# Editing a minibinder against a lasso peptide biosynthesis B2 protein

The target was a lasso peptide biosynthesis B2 protein from Clostridium, or possibly one domain of it. Its site combined hydrophobic side chains on helices and strands with loops rich in phenylalanine and lysine.

Target sequence: MKKFRVVILSLINIFILDIELRINKFKDVIGKYCDKYEKAETKVYWNCSEDEKVKLQEELDRTIIAIENASELYPFNAKCLHRTLIGYKFLRNKYHIPVKFVIGVKKFPFDSHAWLKWTDEFGGKNVFESEENTNKYQIIIDSSTYRNGVNL

Starting 72-residue binder: MKLEELKELLKKILSKPYSGFFYSYPEEGKKNPFKSKEDHEIVKKAIAGLEDKLTDEEWQEIVKVIKEELSK

The predicted pose of the binder on its target:
Amino acid sequence: MKKFRVVILSLINIFILDIELRINKFKDVIGKYCDKYEKAETKVYWNCSEDEKVKLQEELDRTIIAIENASELYPFNAKCLHRTLIGYKFLRNKYHIPVKFVIGVKKFPFDSHAWLKWTDEFGGKNVFESEENTNKYQIIIDSSTYRNGVNL
Amino acid sequence: MKLEELKELLKKILSKPYSGFFYSYPEEGKKNPFKSKEDHEIVKKAIAGLEDKLTDEEWQEIVKVIKEELSK
């Protein structure tokens, strides 16, 4: 029941984001997510006991699986950007987990990718993807430093 | 394709509201049902044609164009 609810919420959020990306400027959509969720309180995570951190890791894992399942059900093939922004929203706003999102580009073969990382304060490691999958990308957008359409 | 032609191509592609340029998966095996897949493939092929010739400075020029267009 809980897992099913998160899949439905993920589908709704993917649909809304897809519309926003179609009708709004990229910088405005990215800026909206940063303005709303980068400042979300994560101090609770810092004070968690080891048992509480294990429980939060389980919620993190279930949330990601639900977003991935929703991405597969979504008829227009939800992309890494959709998954990453929805994950960023849910993990920061609902669970207070200190993550950030990044967008990078690589040259050979050329590609772009979006993914989640722990904030630098917590080691800056990838949340879901292996470091090997992302180490060739040059980060061009980082949610922790993004302001007014530019990274600082 | 010359570097300046690639820069103009990127400006054209990234000026679109929803290009799919930044939505692909890291691995090529996935299909993209939006027309922006064509734009992504065009850029990918153009950059692949420069593989032996693209300096780090030229790559940073390309990255700068991408960053500038995304901030508009």
């Amino acid at each position: 029941m809980k897992k099913f609810r998160v899949v439905i919420l993920s589908l709704i959020n993917i649909f809304i984001l897809d519309i926003e990306l179609r009708i709004n400027k990229f910088k405005d959509v990215i800026g909206k997510y940063c303005d709303k969720y980068e400042k979300a309180e994560t101090k609770v995570y810092w004070n968690c006991s080891e048992d509480e951190k294990v429980k939060l890791q389980e919620e993190l894992d279930r949330t990601i699986i639900a977003i991935e399942n929703a991405s597969e059900l979504y008829p227009f093939n939800a992309k890494c950007l959709h998954r990453t922004l929805i994950g960023y929203k849910f993990l920061r706003n609902k669970y207070h987990i200190p993550v950030k999102f990044v967008i990078g580009v690589k040259k050979f073969p050329f590609d772009s990718h979006a993914w989640l990382k722990w904030t630098d304060e917590f080691g800056g490691k990838n949340v879901f993807e292996s470091e090997e999958n992302t180490n060739k990308y040059q980060i061009i957008i980082d949610s922790s430093t993004y302001r007014n359409g530019v990274n600082l | 394709m010359k570097l300046e032609e690639l820069k103009e191509l990127l400006k054209k592609i990234l000026s679109k509201p929803y290009s799919g340029f930044f939505y692909s998966y890291p691995e090529e095996g996935k299909k993209n049902p939006f027309k922006s897949k064509e734009d992504h493939e065009i850029v990918k092929k153009a950059i692949a044609g420069l593989e032996d010739k693209l300096t780090d400075e030229e790559w940073q020029e390309i990255v700068k164009v991408i960053k500038e267009e995304l901030s508009k």

All structures and binding outcomes here were computed, and none was measured. Residues belong to the binder unless identified as the target's.

## Candidate 1: I47V+K72R

Ile47, in helix 3, rested against target Lys107, Phe108 and Phe110, while Lys72 only grazed the target. My read of the prediction was that affinity probably did not change.

Val47 kept the same partners, suggesting that isoleucine's extra carbon was dispensable, and Arg72 stayed peripheral. The starting design remained the running best.

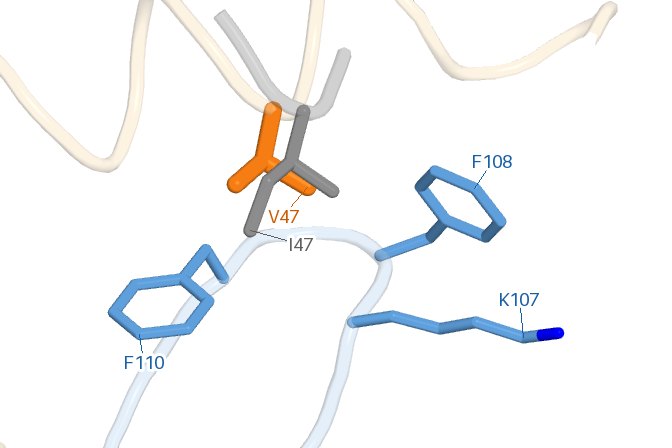
I47V beside target Lys107, Phe108 and Phe110, with the old side chain gray, the new one orange and target residues blue. Only one of the repeated predictions is pictured each time, with dashes for its possible hydrogen bonds; some don't hold up in repeat predictions, and the text doesn't count them.

## Candidate 2: F21Y+Y25R+V63A+K72I

Phe21, in helix 2, lay against target Phe110 and made a backbone hydrogen bond to target Ser112. Val63 touched target Gln138; Tyr25 and Lys72 made little contact. The predicted interface was likely worse than the running best's.

The binder shifted and Ile72 reached target Tyr146 and Arg147, but Tyr21 and Arg25 had no stable partners, and Ala63 made scant contact. Tyrosine's hydroxyl may have suited the hydrophobic patch poorly.

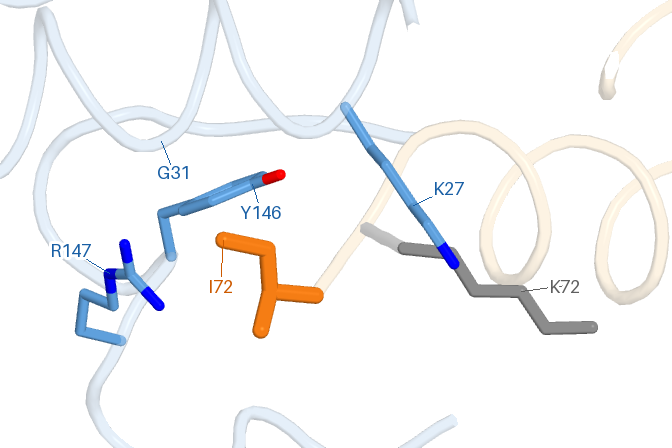
K72I near target Lys27, Tyr146 and Arg147, with the old binder laid onto the new pose.

## Candidate 3: P26E+E51R

Of these two loop residues, Pro26 had no lasting contact and Glu51 leaned on target Phe108. The modelled complex seemed just as tightly bound.

Arg51 still touched that ring, so the contact probably depended little on charge. Glu27 gained a salt bridge to target Arg83 without evident benefit, and the edits were not kept.

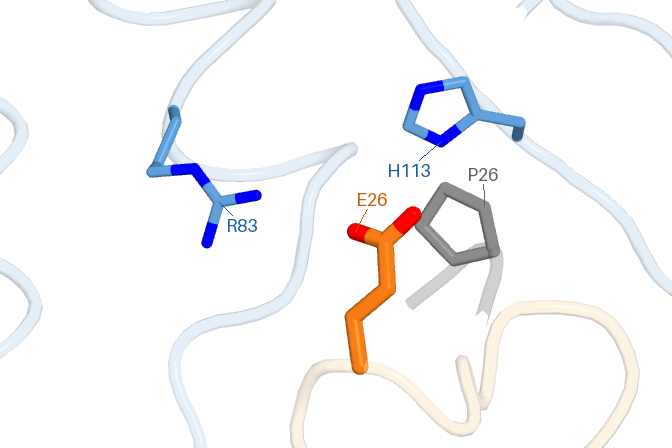
P26E near target Arg83 and His113, with the old binder laid onto the new pose.

## Candidate 4: F21D+S24L+P26A+K44L

Phe21 and Lys44 both contacted target Phe110, whereas Ser24 and Pro26 were hardly engaged. I read the prediction as a probable loss in affinity.

In a shifted pose, Leu24 met target Lys79 and Leu81, but Asp21, Ala26 and Leu44 only skimmed the surface. Replacing a packed ring with a carboxylate, which is costly to remove from water, plausibly contributed.

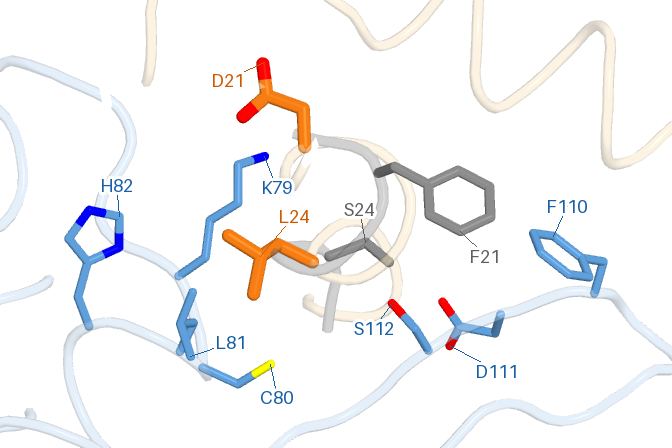
S24L and F21D near target Lys79, Leu81, Phe110 and Ser112.

## Candidate 5: F34G+W59F+Q60E+S71K

In helix 4, Trp59 covered target Val105, Lys106, Lys107 and Phe110, and both it and Gln60 hydrogen-bonded to target Gln138. Phe34 touched target Arg22, and Ser71 was peripheral. The predicted interface was likely far worse than the running best's.

The binder could not be placed reliably, so its new contacts were unknown. Phenylalanine lacks tryptophan's breadth and ring NH, and glycine has no side chain to pack, but neither edit could be singled out.

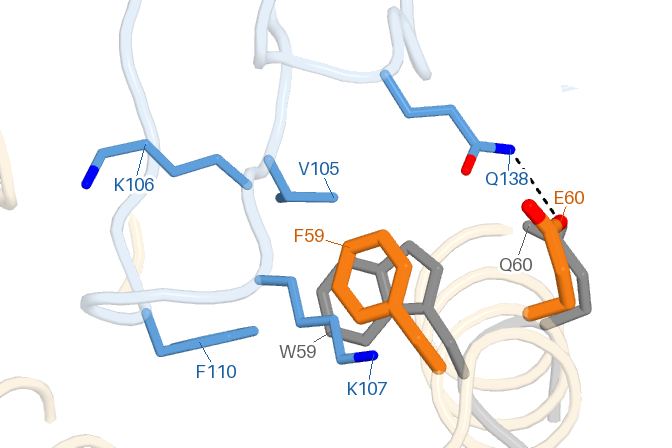
W59F and Q60E with target Val105, Lys107, Phe110 and Gln138.

## Candidate 6: Y23E+S24Q+P26R+E51T

Tyr23 lay against target Lys79 and Glu51 against target Phe108; Ser24 and Pro26 touched little. In the model, binding seemed about as tight as before.

Glu23 formed a salt bridge with target Lys79, while Gln24 and Thr51 hydrogen-bonded to the target's backbone. However, the pose moved, and Pro33, Phe34 and His40 lost contacts, perhaps cancelling the gains. The running best stood.

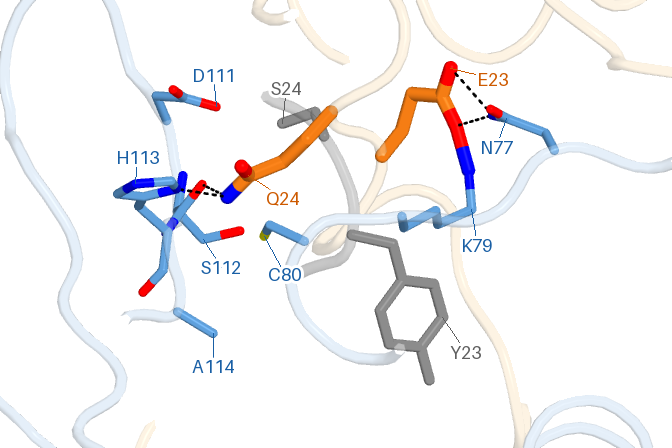
Y23E and S24Q near target Asn77, Lys79 and Ser112.

## Candidate 7: V63I+L70E

Along helix 4, Val63 contacted target Gln138 and Leu70 contacted target Phe26. My read was that predicted affinity probably fell.

Ile63 additionally reached target Ile140, but Glu70 scarcely met target Phe26. Exchanging hydrophobic packing for a charge likely outweighed the added contact.

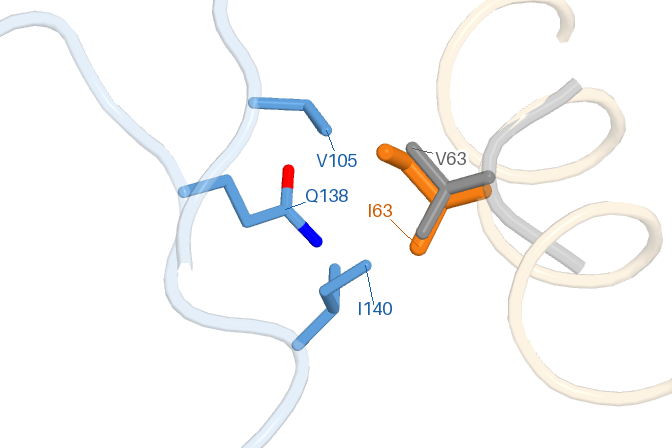
V63I beside target Val105, Gln138 and Ile140.

## Candidate 8: P17S+V43I

Pro17 brushed target Arg22, and Val43, in helix 3, sat against target Phe110. The predicted interface was likely better than the running best's, and both edits were carried forward.

Ile43 kept the same partner, and Ser17 had no stable one. Tyr18 traded target Asp18 and Arg22 for target Phe26, while Phe21 gained target Ile103 and Ile140. Either the larger side chain or the removal of proline's backbone constraint may have let these rings settle onto hydrophobic surface.

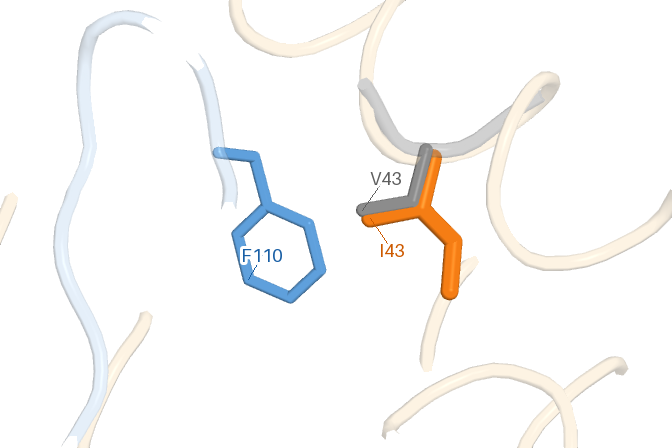
V43I beside target Phe110.

## Candidate 9: F22W+P26H+F34Q+I47Q

Phe22 was now nestled among target residues including Phe26, Leu81 and Ile103, and Ile47 met target Lys107, Phe108 and Phe110. Pro26 and Phe34 lacked stable partners. The modelled complex seemed more loosely bound.

The pose changed, Trp22 lost target Phe26, and Gln47 disengaged; His26 and Gln34 made only glancing contact. A polar amide at 47 probably suited the target's aromatic loop poorly, although tryptophan's bulk could also have mattered.

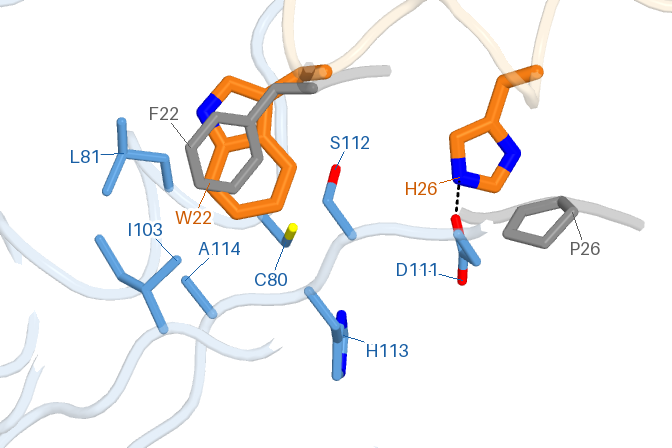
F22W and P26H near target Leu81, Ile103, Ser112 and His113.

## Candidate 10: S24N+L70I

Ser24 hydrogen-bonded to target Asn77, and Leu70 touched target Phe26. I saw probably no real difference in predicted affinity.

Asn24 made a backbone hydrogen bond to the same partner, while Ile70 contacted target Phe26 and Ile141. Similar chemistry apparently did similar work, and neither edit was kept.

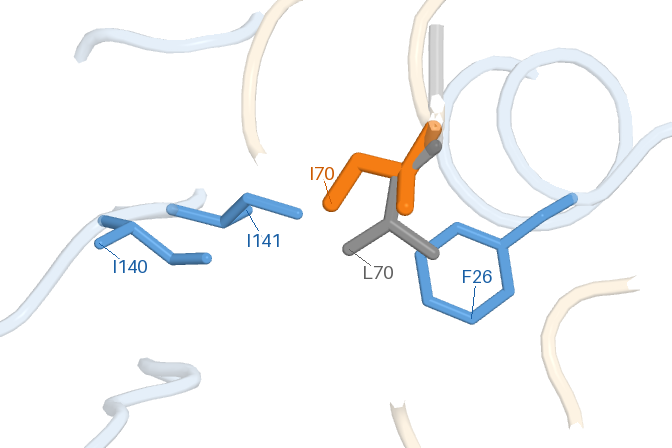
L70I beside target Phe26, Ile140 and Ile141.

## Candidate 11: F21W+K44N

Phe21 fitted among target Ile103, Val105, Phe110, Ser112 and Ile140, and Lys44 lay along target Phe110. The predicted interface likely fell short of the running best's.

Although larger, Trp21 retained only target Phe110 and Ser112. Asn44 kept its packing and added a hydrogen bond to the target's backbone, so a poorly fitting indole was the likelier cause.

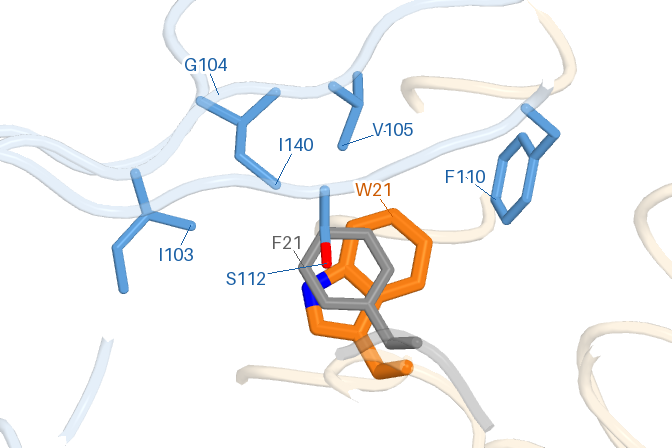
F21W with target Ile103, Val105, Phe110, Ser112 and Ile140.

## Candidate 12: F21M+H40F+Q60H+K72Y

Phe21 occupied that same patch, His40 touched target Phe110, Gln60 hydrogen-bonded to target Gln138, and Lys72 was peripheral. The modelled complex seemed far more loosely bound.

The binder moved, Met21 packed only against target Phe110, and His60 had no lasting contact. Phe40 kept its partner, and Tyr72 reached target Tyr146 and Arg147. The losses at 21 and 60 may have compounded each other.

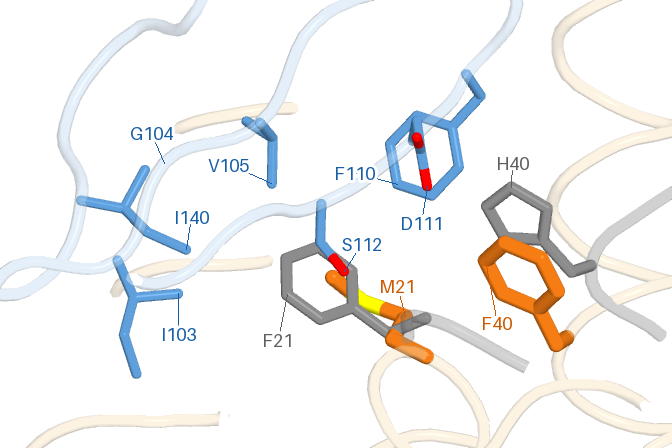
F21M and H40F near target Ile103, Val105, Phe110 and Asp111.

## Candidate 13: S19Q+Y25E+S36D+I47V

Ser19 grazed target Lys79, Tyr25 and Ser36 had no stable partners, and Ile47 met target Lys107, Phe108 and Phe110. My read was a probable gain in predicted affinity, and all four edits joined the running best.

Asp36 formed salt bridges with target Arg22 and Lys79. Gln19 hydrogen-bonded to the backbone of target Leu21, and Tyr18 gained bonds to the target's backbone too. Glu25 touched little and Val47 preserved the existing contacts, so the new polar links were the likeliest explanation, though no edit was isolated.

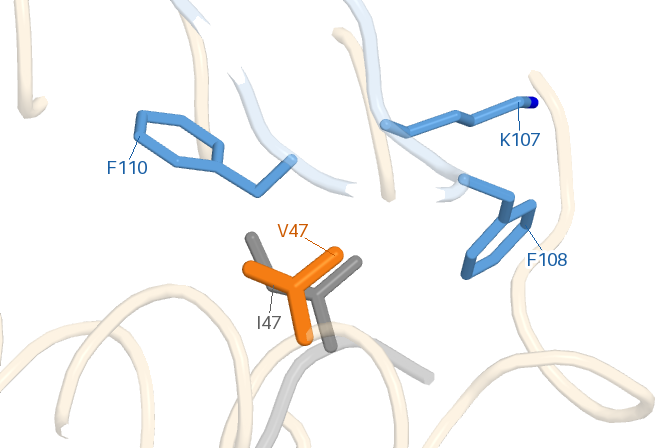
I47V beside target Lys107, Phe108 and Phe110.

## Candidate 14: P33A+K44L+K67I+K72E

Pro33, Lys44 and Lys67 rested on target Phe76, Phe110 and Ile140, respectively, with Lys72 at the margin. The predicted interface was likely poorer than the running best's.

Every replacement kept its predecessor's partners. Gln19 lost its bond to target Leu21, but other bonds appeared, and the contacts did not clearly explain the result.

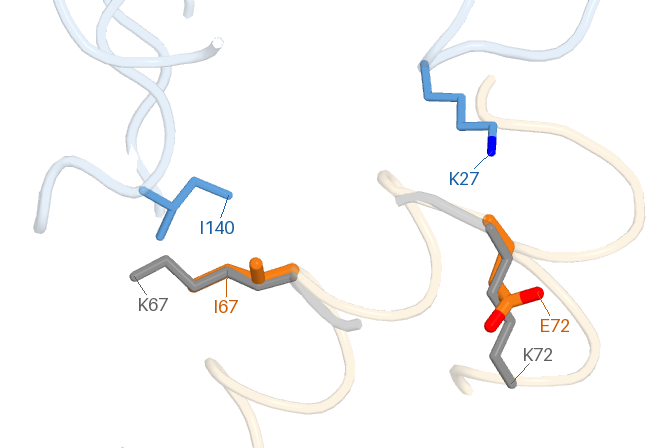
K67I and K72E near target Lys27 and Ile140.

## Candidate 15: Y18R+P26K+D36E+E51R

Tyr18 hydrogen-bonded to the backbone of target Leu21 and Asn24 and lay across target Leu21, Lys25 and Phe26. Pro26 touched target Asn77, Asp36 held its salt bridges, and Glu51 touched target Phe108. In the model, binding seemed looser.

Glu36 and Arg51 preserved their contacts, but Lys26 disengaged and Arg18 retained only target Phe26. Losing tyrosine's combination of packing and hydrogen bonding probably mattered.

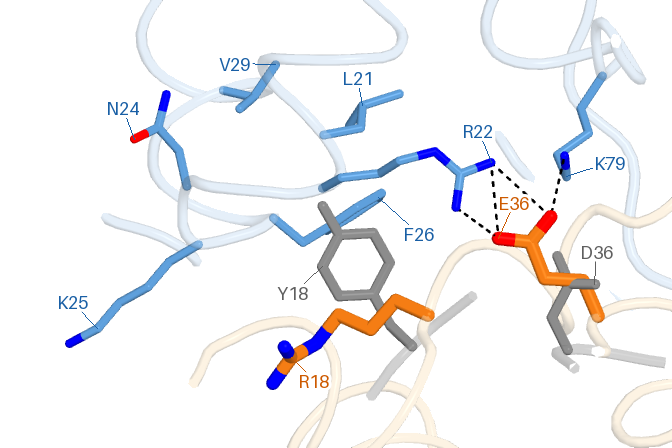
Y18R and D36E near target Leu21, Arg22, Asn24, Phe26 and Lys79.

## Candidate 16: Y18R+L70W

Tyr18 held those same contacts, sharing target Phe26 with Leu70. The predicted interface was likely worse than the running best's.

Trp70 spread onto target Ile103, Ile140 and Ile141, while Arg18 only brushed its former partners. Y18R was common to this loss and the previous one, which implicated it without clearing L70W.

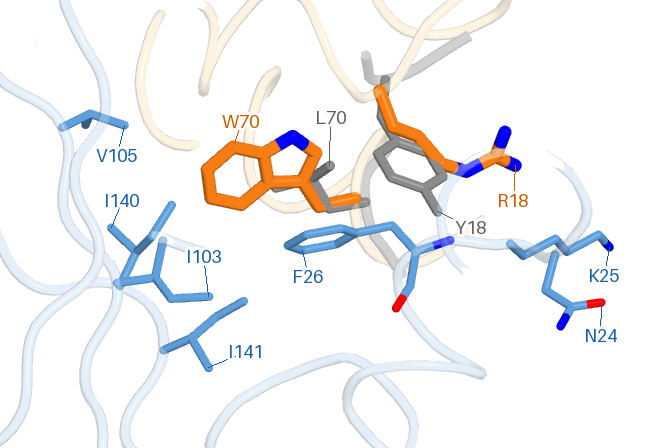
Y18R and L70W near target Asn24, Phe26, Ile103 and Ile140.

## The resulting design

Candidate 13 was the overall best, carrying P17S+S19Q+Y25E+S36D+V43I+I47V. It was predicted to bind far better than the start, with a confidently modelled interface.

Final sequence: MKLEELKELLKKILSKSYQGFFYSEPEEGKKNPFKDKEDHEIIKKAVAGLEDKLTDEEWQEIVKVIKEELSK

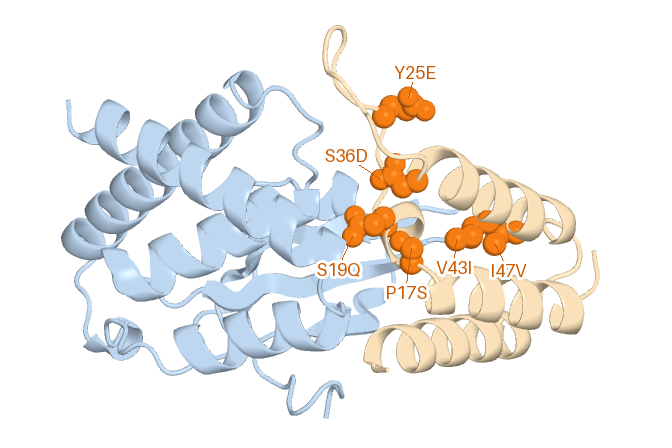
The final complex, with the target pale blue, the binder pale orange and side chains that differ from the start as orange spheres.

## What this target wants from a binder

The predictions favored an aromatic core: Tyr18 beside target Leu21 and Phe26, Phe21 against target Val105 and Phe110, Phe22 against target Leu81 and Ile103, and Trp59 across target Val105 to Lys107. Aliphatic side chains completed it, with isoleucine at 43 and valine or isoleucine at 47 meeting target Phe110, and leucine or isoleucine at 70 meeting target Phe26.

Around that core, the favored design paired Asp36 with target Arg22 and Lys79, and Asp56 with target Lys107. Gln19 and Gln60 supplied hydrogen bonds to target Leu21 and Gln138, respectively.

Because edits always came in groups, lessons about single positions remained inferences. The predictions argued most consistently against replacing Phe21, and also against arginine at 18, polar side chains at 47 or 70, and disturbing Lys44, Trp59 or Gln60.